# Designing a minibinder for an IS701-like transposase domain

How can a small protein grip a surface crowded with positive charge? The target, a transposase IS701-like DDE domain-containing protein from Gammaproteobacteria, presents lysines and arginines interspersed with small nonpolar residues and a few acids. Lysine and arginine carry charged tips on flexible hydrocarbon stems, so a binder faces polar and greasy chemistry side by side.

Target sequence: MIFSVGCTLTMDYFVYDGALGNNAGLQMVKQLGLHLVSKLRHDSTLYFPFAGEYAGKGKPRKYGEQLTIDTLPEDSLRGRTVKKDVETSLHQVQVLHKNFPDLLNVVVIVKRNLKTGRVAKALLFSDDLELPYDKLIDYYRLRFQIEFNFRDAKQYWGWKTL

Starting minibinder, 76 residues: QDDNYVSFMNEYEGFSYWIELDGDFVSDPDSVTATVEGDVLWIDTGSDTPWIELDDNGDPESDNPDDDVRVSKVDQ

All structures and binding effects here are computed estimates, and none has been tested experimentally. Each candidate adds binder mutations to the working design, meaning the best design so far.

## Candidate 1

Problem: What follows from p.Gly38Met in a loop and p.Arg70Ser in strand 6?

Solution: The pair is predicted to be very damaging and is discarded. Binder Gly38 lies at the edge of target Lys84 and Val86, where methionine may not fit. Binder Arg70 rests on target Phe144 and pairs with Glu147, a salt bridge serine cannot make. The candidate has no reliable modelled placement, so both explanations are tentative.

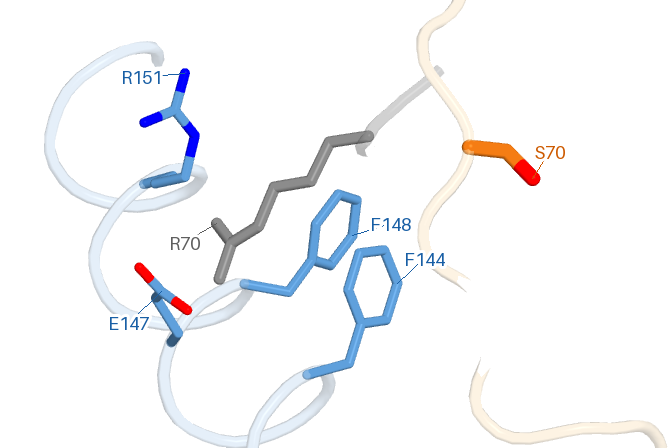
The site of p.Arg70Ser, overlaid on the earlier pose, with the old side chain gray, the new one orange and target Phe144, Glu147 and Arg151 blue. Each close-up shows one of several predicted models, with close polar atoms joined by dashes; the text goes by what most predictions agree on, which may be fewer bonds.

## Candidate 2

Problem: How do p.Trp42Phe in strand 4 and p.Pro50Met in strand 5 fare?

Solution: They come out ahead in the prediction and enter the working design. The smaller ring keeps target Lys111, Arg118 and Ala120 but gives up Val86, Arg112 and Asn113. Methionine reaches target His42, whereas proline had no lasting partner. The binder shifts, and its Asp22 gains a salt bridge to target Arg41. Added contact with this target loop may explain the gain, though neither mutation can be credited alone.

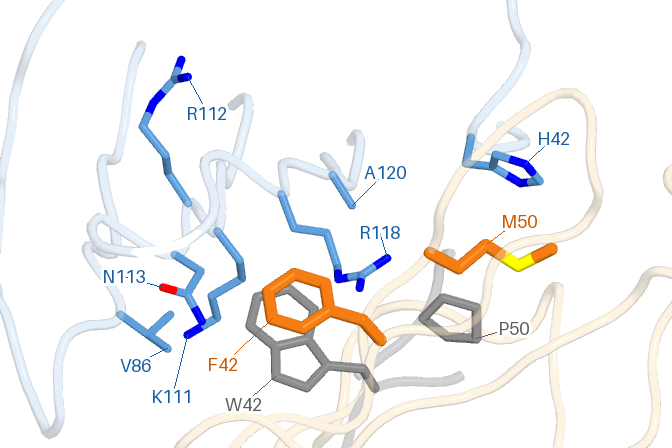
Mutations p.Trp42Phe and p.Pro50Met with target His42, Lys111, Arg118 and Ala120.

## Candidate 3

Problem: What happens with p.Phe25Met and p.Asp63Glu in loops, plus p.Phe42Asp?

Solution: This is a far poorer predicted binder and is dropped. In the working design, Phe25 lies against target Arg41, His42 and Asp43, and binder Asp63 pairs with target Arg141. The candidate cannot be placed with confidence. Plausibly, aspartate at binder position 42 cannot replace a ring's packing, even between target Lys111 and Arg118.

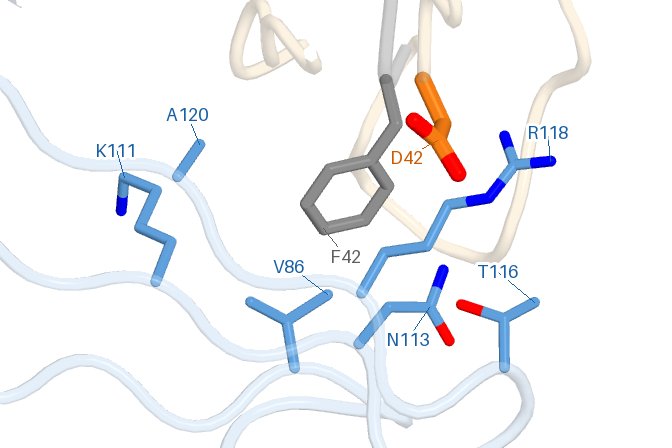
Mutation p.Phe42Asp among target Lys111, Arg118 and Ala120.

## Candidate 4

Problem: What if p.Phe25Met accompanies the loop mutation p.Asp68Leu?

Solution: The combination is expected to hurt badly and is not kept. Methionine retains target His42 but loses Arg41 and Asp43. Leucine still touches target Arg41, yet forfeits aspartate's salt bridge to Lys39 and hydrogen bonds to His42. Binder Asp67 also loses its bridge to target Lys39, suggesting a cost in both charge pairing and packing.

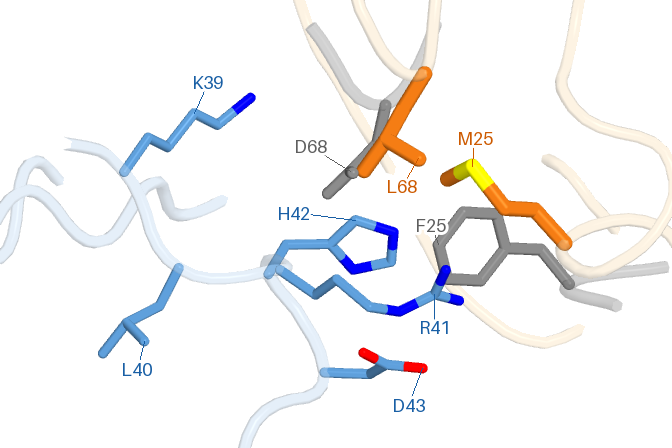
Mutations p.Asp68Leu and p.Phe25Met beside target Lys39, Arg41, His42 and Asp43.

## Candidate 5

Problem: What do the loop mutations p.Asp63Trp and p.Asp67Gln do?

Solution: They are predicted to be tolerated, without gain, so the working design stands. Tryptophan trades a salt bridge with target Arg141 for packing against Ile109, Tyr140 and Arg141. Glutamine keeps the hydrogen bond to the backbone of target Gly18, avoiding the like charge of Asp17 but losing the bridge to Lys39. These changes may cancel.

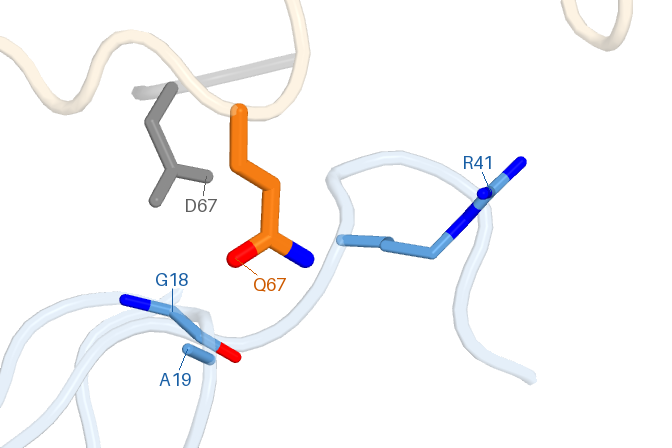
Mutation p.Asp67Gln near target Gly18, Ala19 and Arg41, with the old binder overlaid on the new pose.

## Candidate 6

Problem: How does p.Phe25Asn fare with p.Thr49Ile in strand 5?

Solution: The candidate comes out behind in the prediction and is set aside. Asparagine hydrogen-bonds to target Arg41, replacing the ring's broader contact from Arg41 to Asp43. Isoleucine meets target Arg118 and Ala120 just as threonine does, which makes the lost ring the likelier cause.

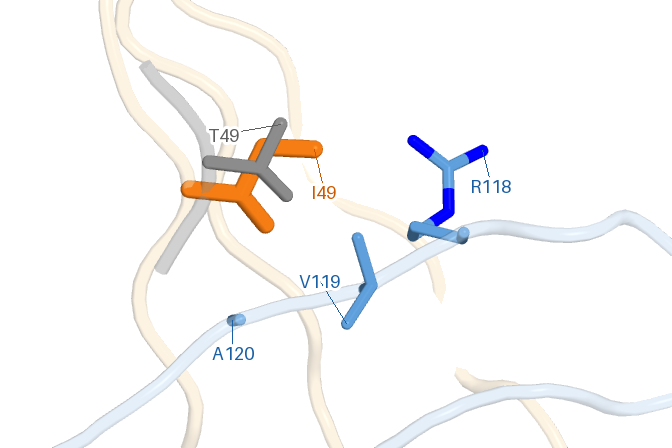
Mutation p.Thr49Ile beside target Arg118, Val119 and Ala120.

## Candidate 7

Problem: What comes of p.Glu37Ile in strand 3, with p.Asp39Asn and p.Asn64Ser in loops?

Solution: Severe damage is predicted, and the working design stays. Its Glu37 pairs with target Arg118 and hydrogen-bonds to Asn113, while binder Asp39 pairs with target Lys83 and Lys84. The backbone of binder Asn64 bonds to target Arg143. No dependable complex emerges for the candidate, perhaps because it removes acids facing basic residues.

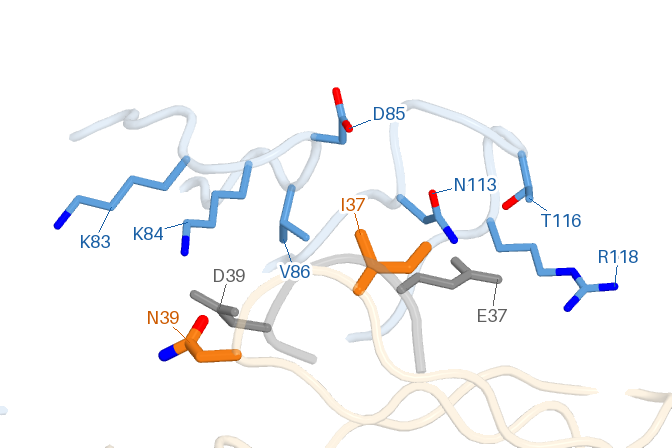
Mutations p.Glu37Ile and p.Asp39Asn with target Lys83, Lys84, Asn113 and Arg118.

## Candidate 8

Problem: What is the effect of p.Ser7Pro in strand 1, p.Trp51Phe in strand 5, p.Asp63Gly and p.Asn64Leu?

Solution: The set is predicted to be advantageous and is carried forward. Leucine packs against target Lys39, Leu124 and Tyr140, replacing a backbone hydrogen bond to Arg143. Phenylalanine covers the same patch as tryptophan: target Ile109, Lys111, Ala120, Lys121 and Ala122. Glycine surrenders the bridge to target Arg141, and binder position 7 has no regular partner before or after.

Elsewhere, binder Asp24 gains a salt bridge to target Arg41. Leucine's new nonpolar contact is a plausible contributor, but its effect is not isolated.

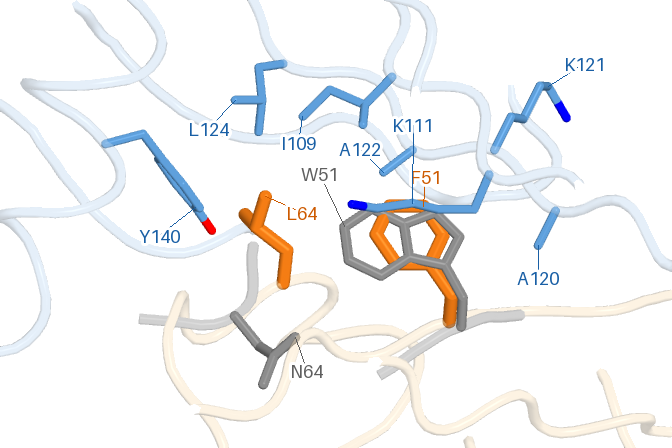
Mutations p.Trp51Phe and p.Asn64Leu with target Ile109, Lys111, Ala122, Leu124 and Tyr140.

## Candidate 9

Problem: Where do p.Phe42Trp, p.Met50Lys and the loop mutation p.Asp48Pro lead?

Solution: They fall far behind in the prediction and are discarded. Tryptophan adds target Arg112, Asn113 and Val119 to the ring's contacts, so wider contact does not guarantee a better design. Proline loses aspartate's hydrogen bond to target His42, while lysine makes one. Removing an acid and adding a base near this positive surface may be costly, as may proline's backbone constraint.

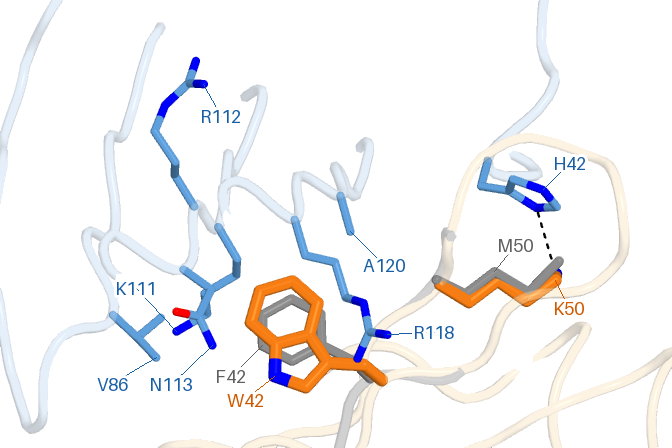
Mutations p.Phe42Trp and p.Met50Lys with target His42, Lys111, Asn113 and Arg118.

## Candidate 10

Problem: What results from p.Asn10Leu in strand 1, p.Phe25Tyr and p.Asp67Leu?

Solution: This better predicted binder becomes the working design. Tyrosine keeps the ring against target Arg41 and Asp43, restores packing on His42, and hydrogen-bonds to Arg41 and the His42 backbone. Binder position 67 still touches target Gly18, and binder position 10 remains without a steady partner. A ring with a polar tip seems to suit this target loop, although the leucines may contribute.

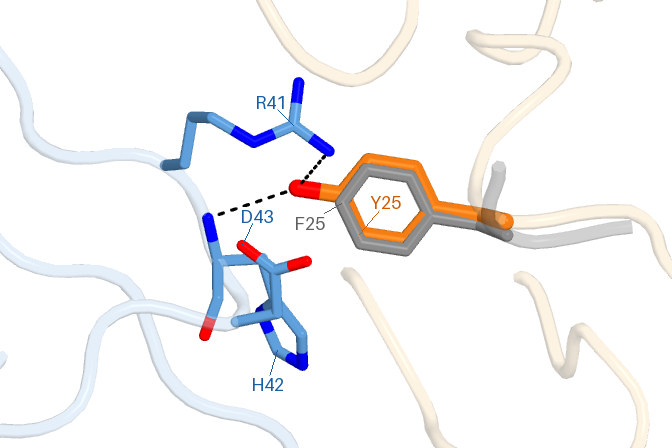
Mutation p.Phe25Tyr beside target Arg41, His42 and Asp43.

## Candidate 11

Problem: How do p.Trp18Tyr and p.Ile19Val in strand 2 fare with p.Asp48Gly?

Solution: They are expected to hurt and are dropped. Glycine loses the hydrogen bond to target His42 and only grazes it. The binder shifts, breaking its Tyr25 hydrogen bonds and its Asp22 bridge to target Arg41. Neither mutated strand position steadily contacts the target, but smaller side chains there might alter the fold.

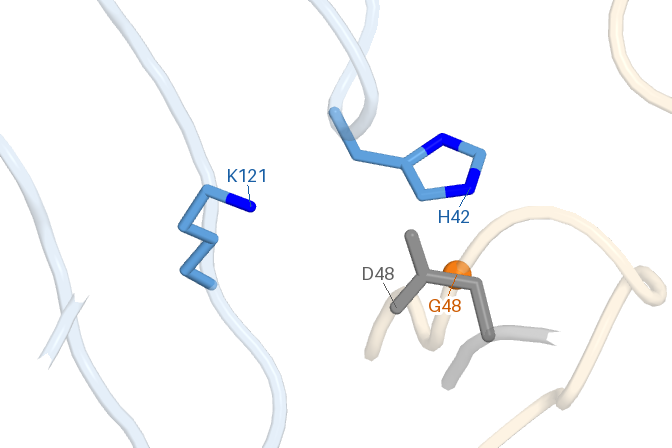
Mutation p.Asp48Gly with target His42 and Lys121.

## Candidate 12

Problem: What about p.Thr35Val in strand 3 and p.Ser62Leu in a loop?

Solution: The prediction is about level, and neither is adopted. Valine lies against target Arg118 as the similarly shaped threonine does. Binder position 62 finds no consistent partner with either side chain.

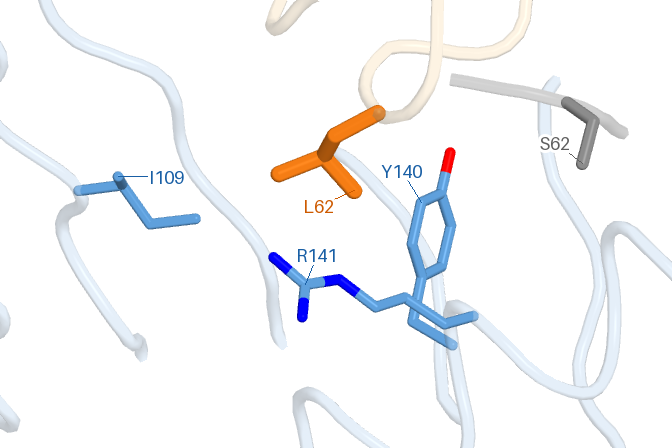
Mutation p.Ser62Leu with target Ile109, Tyr140 and Arg141, the old binder overlaid on the new pose.

## Candidate 13

Problem: What follows from p.Phe42Tyr, p.Asp68Glu and, in strand 5, p.Glu53Lys?

Solution: The trio is predicted to be highly damaging and is not kept. Binder Glu53 bridges target Lys111 and Arg141, so reversing its charge probably brings repulsion. The added hydroxyl could also disturb packing around target Ala120, and the longer acid could disrupt the bond to the backbone of target His42. Without a trustworthy modelled complex, these remain guesses.

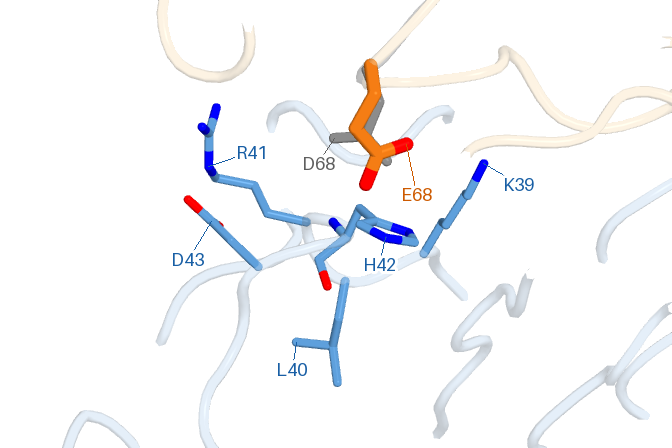
Mutation p.Asp68Glu overlaid on the earlier pose, near target Lys39, Arg41 and His42.

## Candidate 14

Problem: What happens with p.Asp22Phe in strand 2, p.Glu37Asn, p.Glu53Ala and the loop mutation p.Asp66Ser?

Solution: The result is a much poorer predicted binder, leaving the working design unchanged. Every replaced acid had a salt bridge: binder Asp22 to target Arg41, Glu37 to target Arg118, Glu53 to target Lys111 and Arg141, and Asp66 to target Lys39. No convincing binding arrangement is found, consistent with a need for complementary charge.

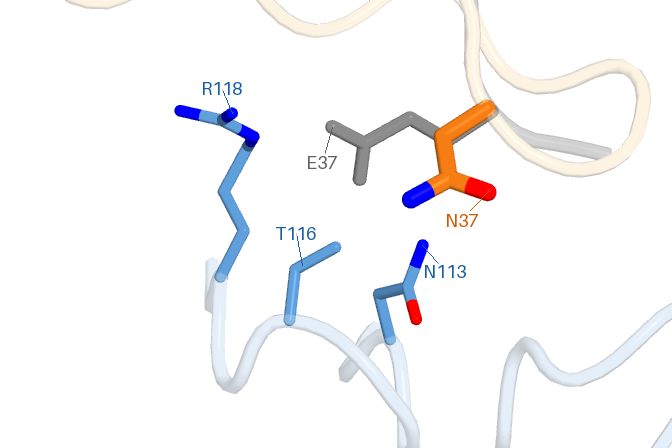
Mutation p.Glu37Asn overlaid on the earlier pose, near target Asn113, Thr116 and Arg118.

## Candidate 15

Problem: How does the loop mutation p.Asp24Phe combine with p.Thr35Ser, p.Glu53Asp and p.Leu67Met?

Solution: The candidate comes out behind in the prediction and is dropped. Phenylalanine loses the bridge to target Arg41, serine scarcely reaches Arg118, and the shorter acid keeps Lys111 but loses Arg141. Methionine adds contact with target Arg41, yet the binder shifts and its Asp22 and Tyr25 lose their polar links there. The new packing apparently fails to compensate.

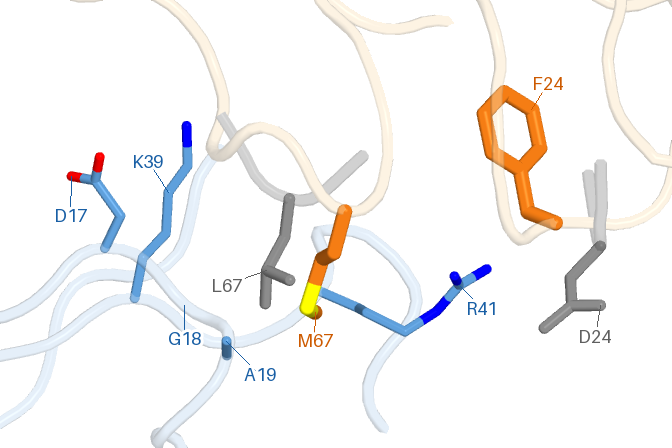
Mutations p.Leu67Met and p.Asp24Phe with target Gly18, Lys39 and Arg41.

## Candidate 16

Problem: What do p.Glu37Asp, p.Asp39Gly and p.Leu67Phe do together?

Solution: They are expected to hurt, so the working design stands. The shortened acid keeps its hydrogen bond to target Asn113 but pairs with Lys115 instead of Arg118. Glycine abandons target Lys83 and Lys84. Phenylalanine extends from target Gly18 to Leu40 and Arg41, seemingly too little to offset the lost bridges.

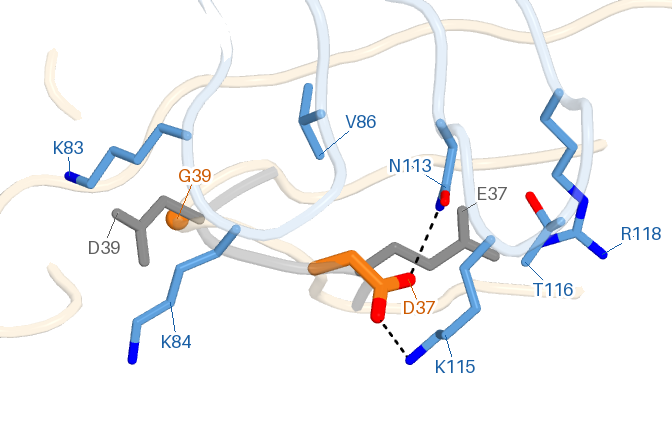
Mutations p.Glu37Asp and p.Asp39Gly with target Lys83, Lys84, Asn113, Lys115 and Arg118.

## Candidate 17

Problem: What if p.Leu67Phe comes with p.Phe51Glu?

Solution: Heavy damage is predicted, and the pair is discarded. Binder Leu67 touches only target Gly18, whereas binder Phe51 covers the patch around target Ile109, Ala120 and Ala122. Burying a carboxylate there is probably costly despite the nearby lysines. The candidate's placement is uncertain, but p.Leu67Phe allowed a modelled complex in candidate 16, which points toward the glutamate.

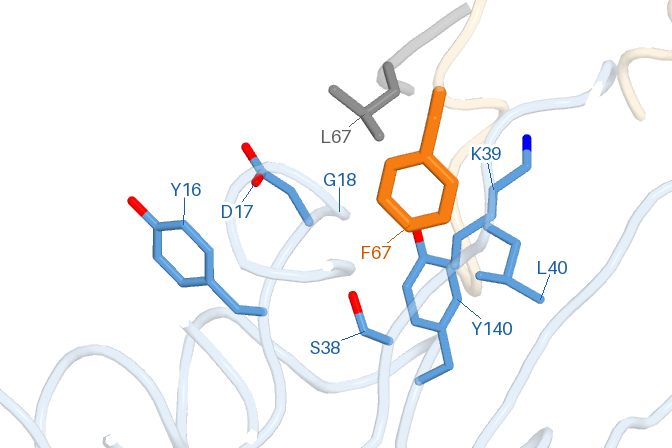
Mutation p.Leu67Phe overlaid on the earlier pose, near target Gly18, Lys39, Leu40 and Tyr140.

## Candidate 18

Problem: How do p.Thr33Lys and p.Thr35Val, both in strand 3, fare?

Solution: They are predicted to be tolerated, with no clear advantage, and are not adopted. Binder position 33 has no stable contact either way, and valine again preserves packing against target Arg118. Together with candidate 12, this suggests the hydroxyl of binder Thr35 is dispensable.

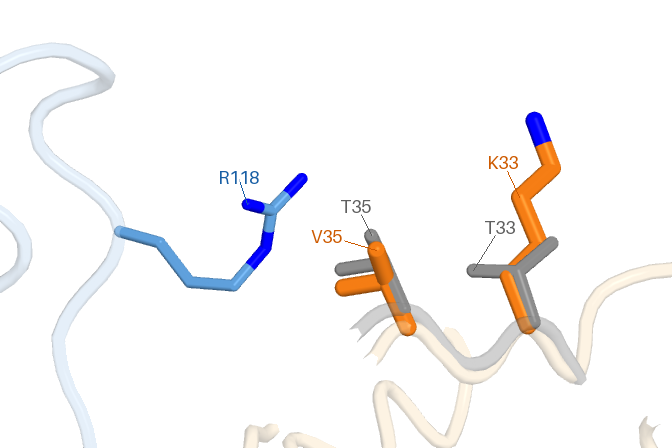
Mutations p.Thr35Val and p.Thr33Lys with target Arg118.

## Candidate 19

Problem: What comes of p.Asp24Gln, p.Tyr25Gln and p.Phe51Leu?

Solution: This is a poorer predicted binder and is not kept. It sits differently on the target. Binder Gln24 loses the bridge to target Arg41, and binder Gln25 leaves that loop to bond with the backbone of target Gly18. Leucine contacts target Lys111, Arg112 and Ala120 but loses Ile109, Lys121 and Ala122. The rings and the acid may jointly set the binder's orientation.

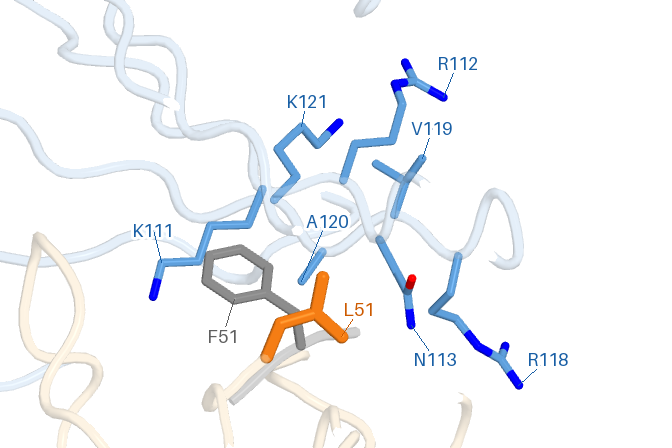
Mutation p.Phe51Leu with target Lys111, Arg112, Ala120 and Lys121.

## What the target asks of a binder

Candidate 10 is the best design overall, a far better predicted binder than the start, with a confidently modelled interface. It carries p.Ser7Pro, p.Asn10Leu, p.Phe25Tyr, p.Trp42Phe, p.Pro50Met, p.Trp51Phe, p.Asp63Gly, p.Asn64Leu and p.Asp67Leu.

Final sequence: QDDNYVPFMLEYEGFSYWIELDGDYVSDPDSVTATVEGDVLFIDTGSDTMFIELDDNGDPESGLPDLDVRVSKVDQ

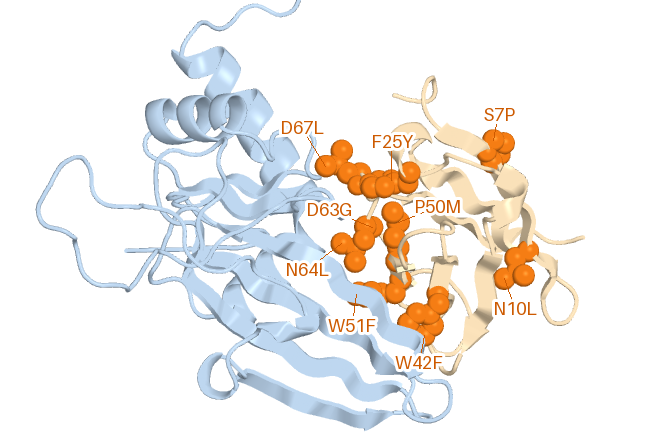
The whole final complex, with the target pale blue, the binder pale orange and side chains that differ from the start as orange spheres.

Because mutations always come in groups here, preferences at single positions are inferences. The predictions favor phenylalanine at binder positions 42 and 51, over the target's small nonpolar residues and lysine and arginine stems. Against the target loop from Arg41 to Asp43, they favor binder Tyr25, supported by Met50 and the hydrogen bonds of Asp48 and Asp68.

Around this packing, they favor acids at binder positions 22, 24, 37, 39, 53 and 66, with glutamate's reach at 37 and 53. Binder positions 63 and 67 can do without their acids, 64 accommodates leucine, and 33, 35 and 62 tolerate the substitutions tried. The predictions argue against replacing the interface rings with nonaromatic side chains, especially acids, and against removing or reversing the charges that pair with the target's lysines and arginines in the final design.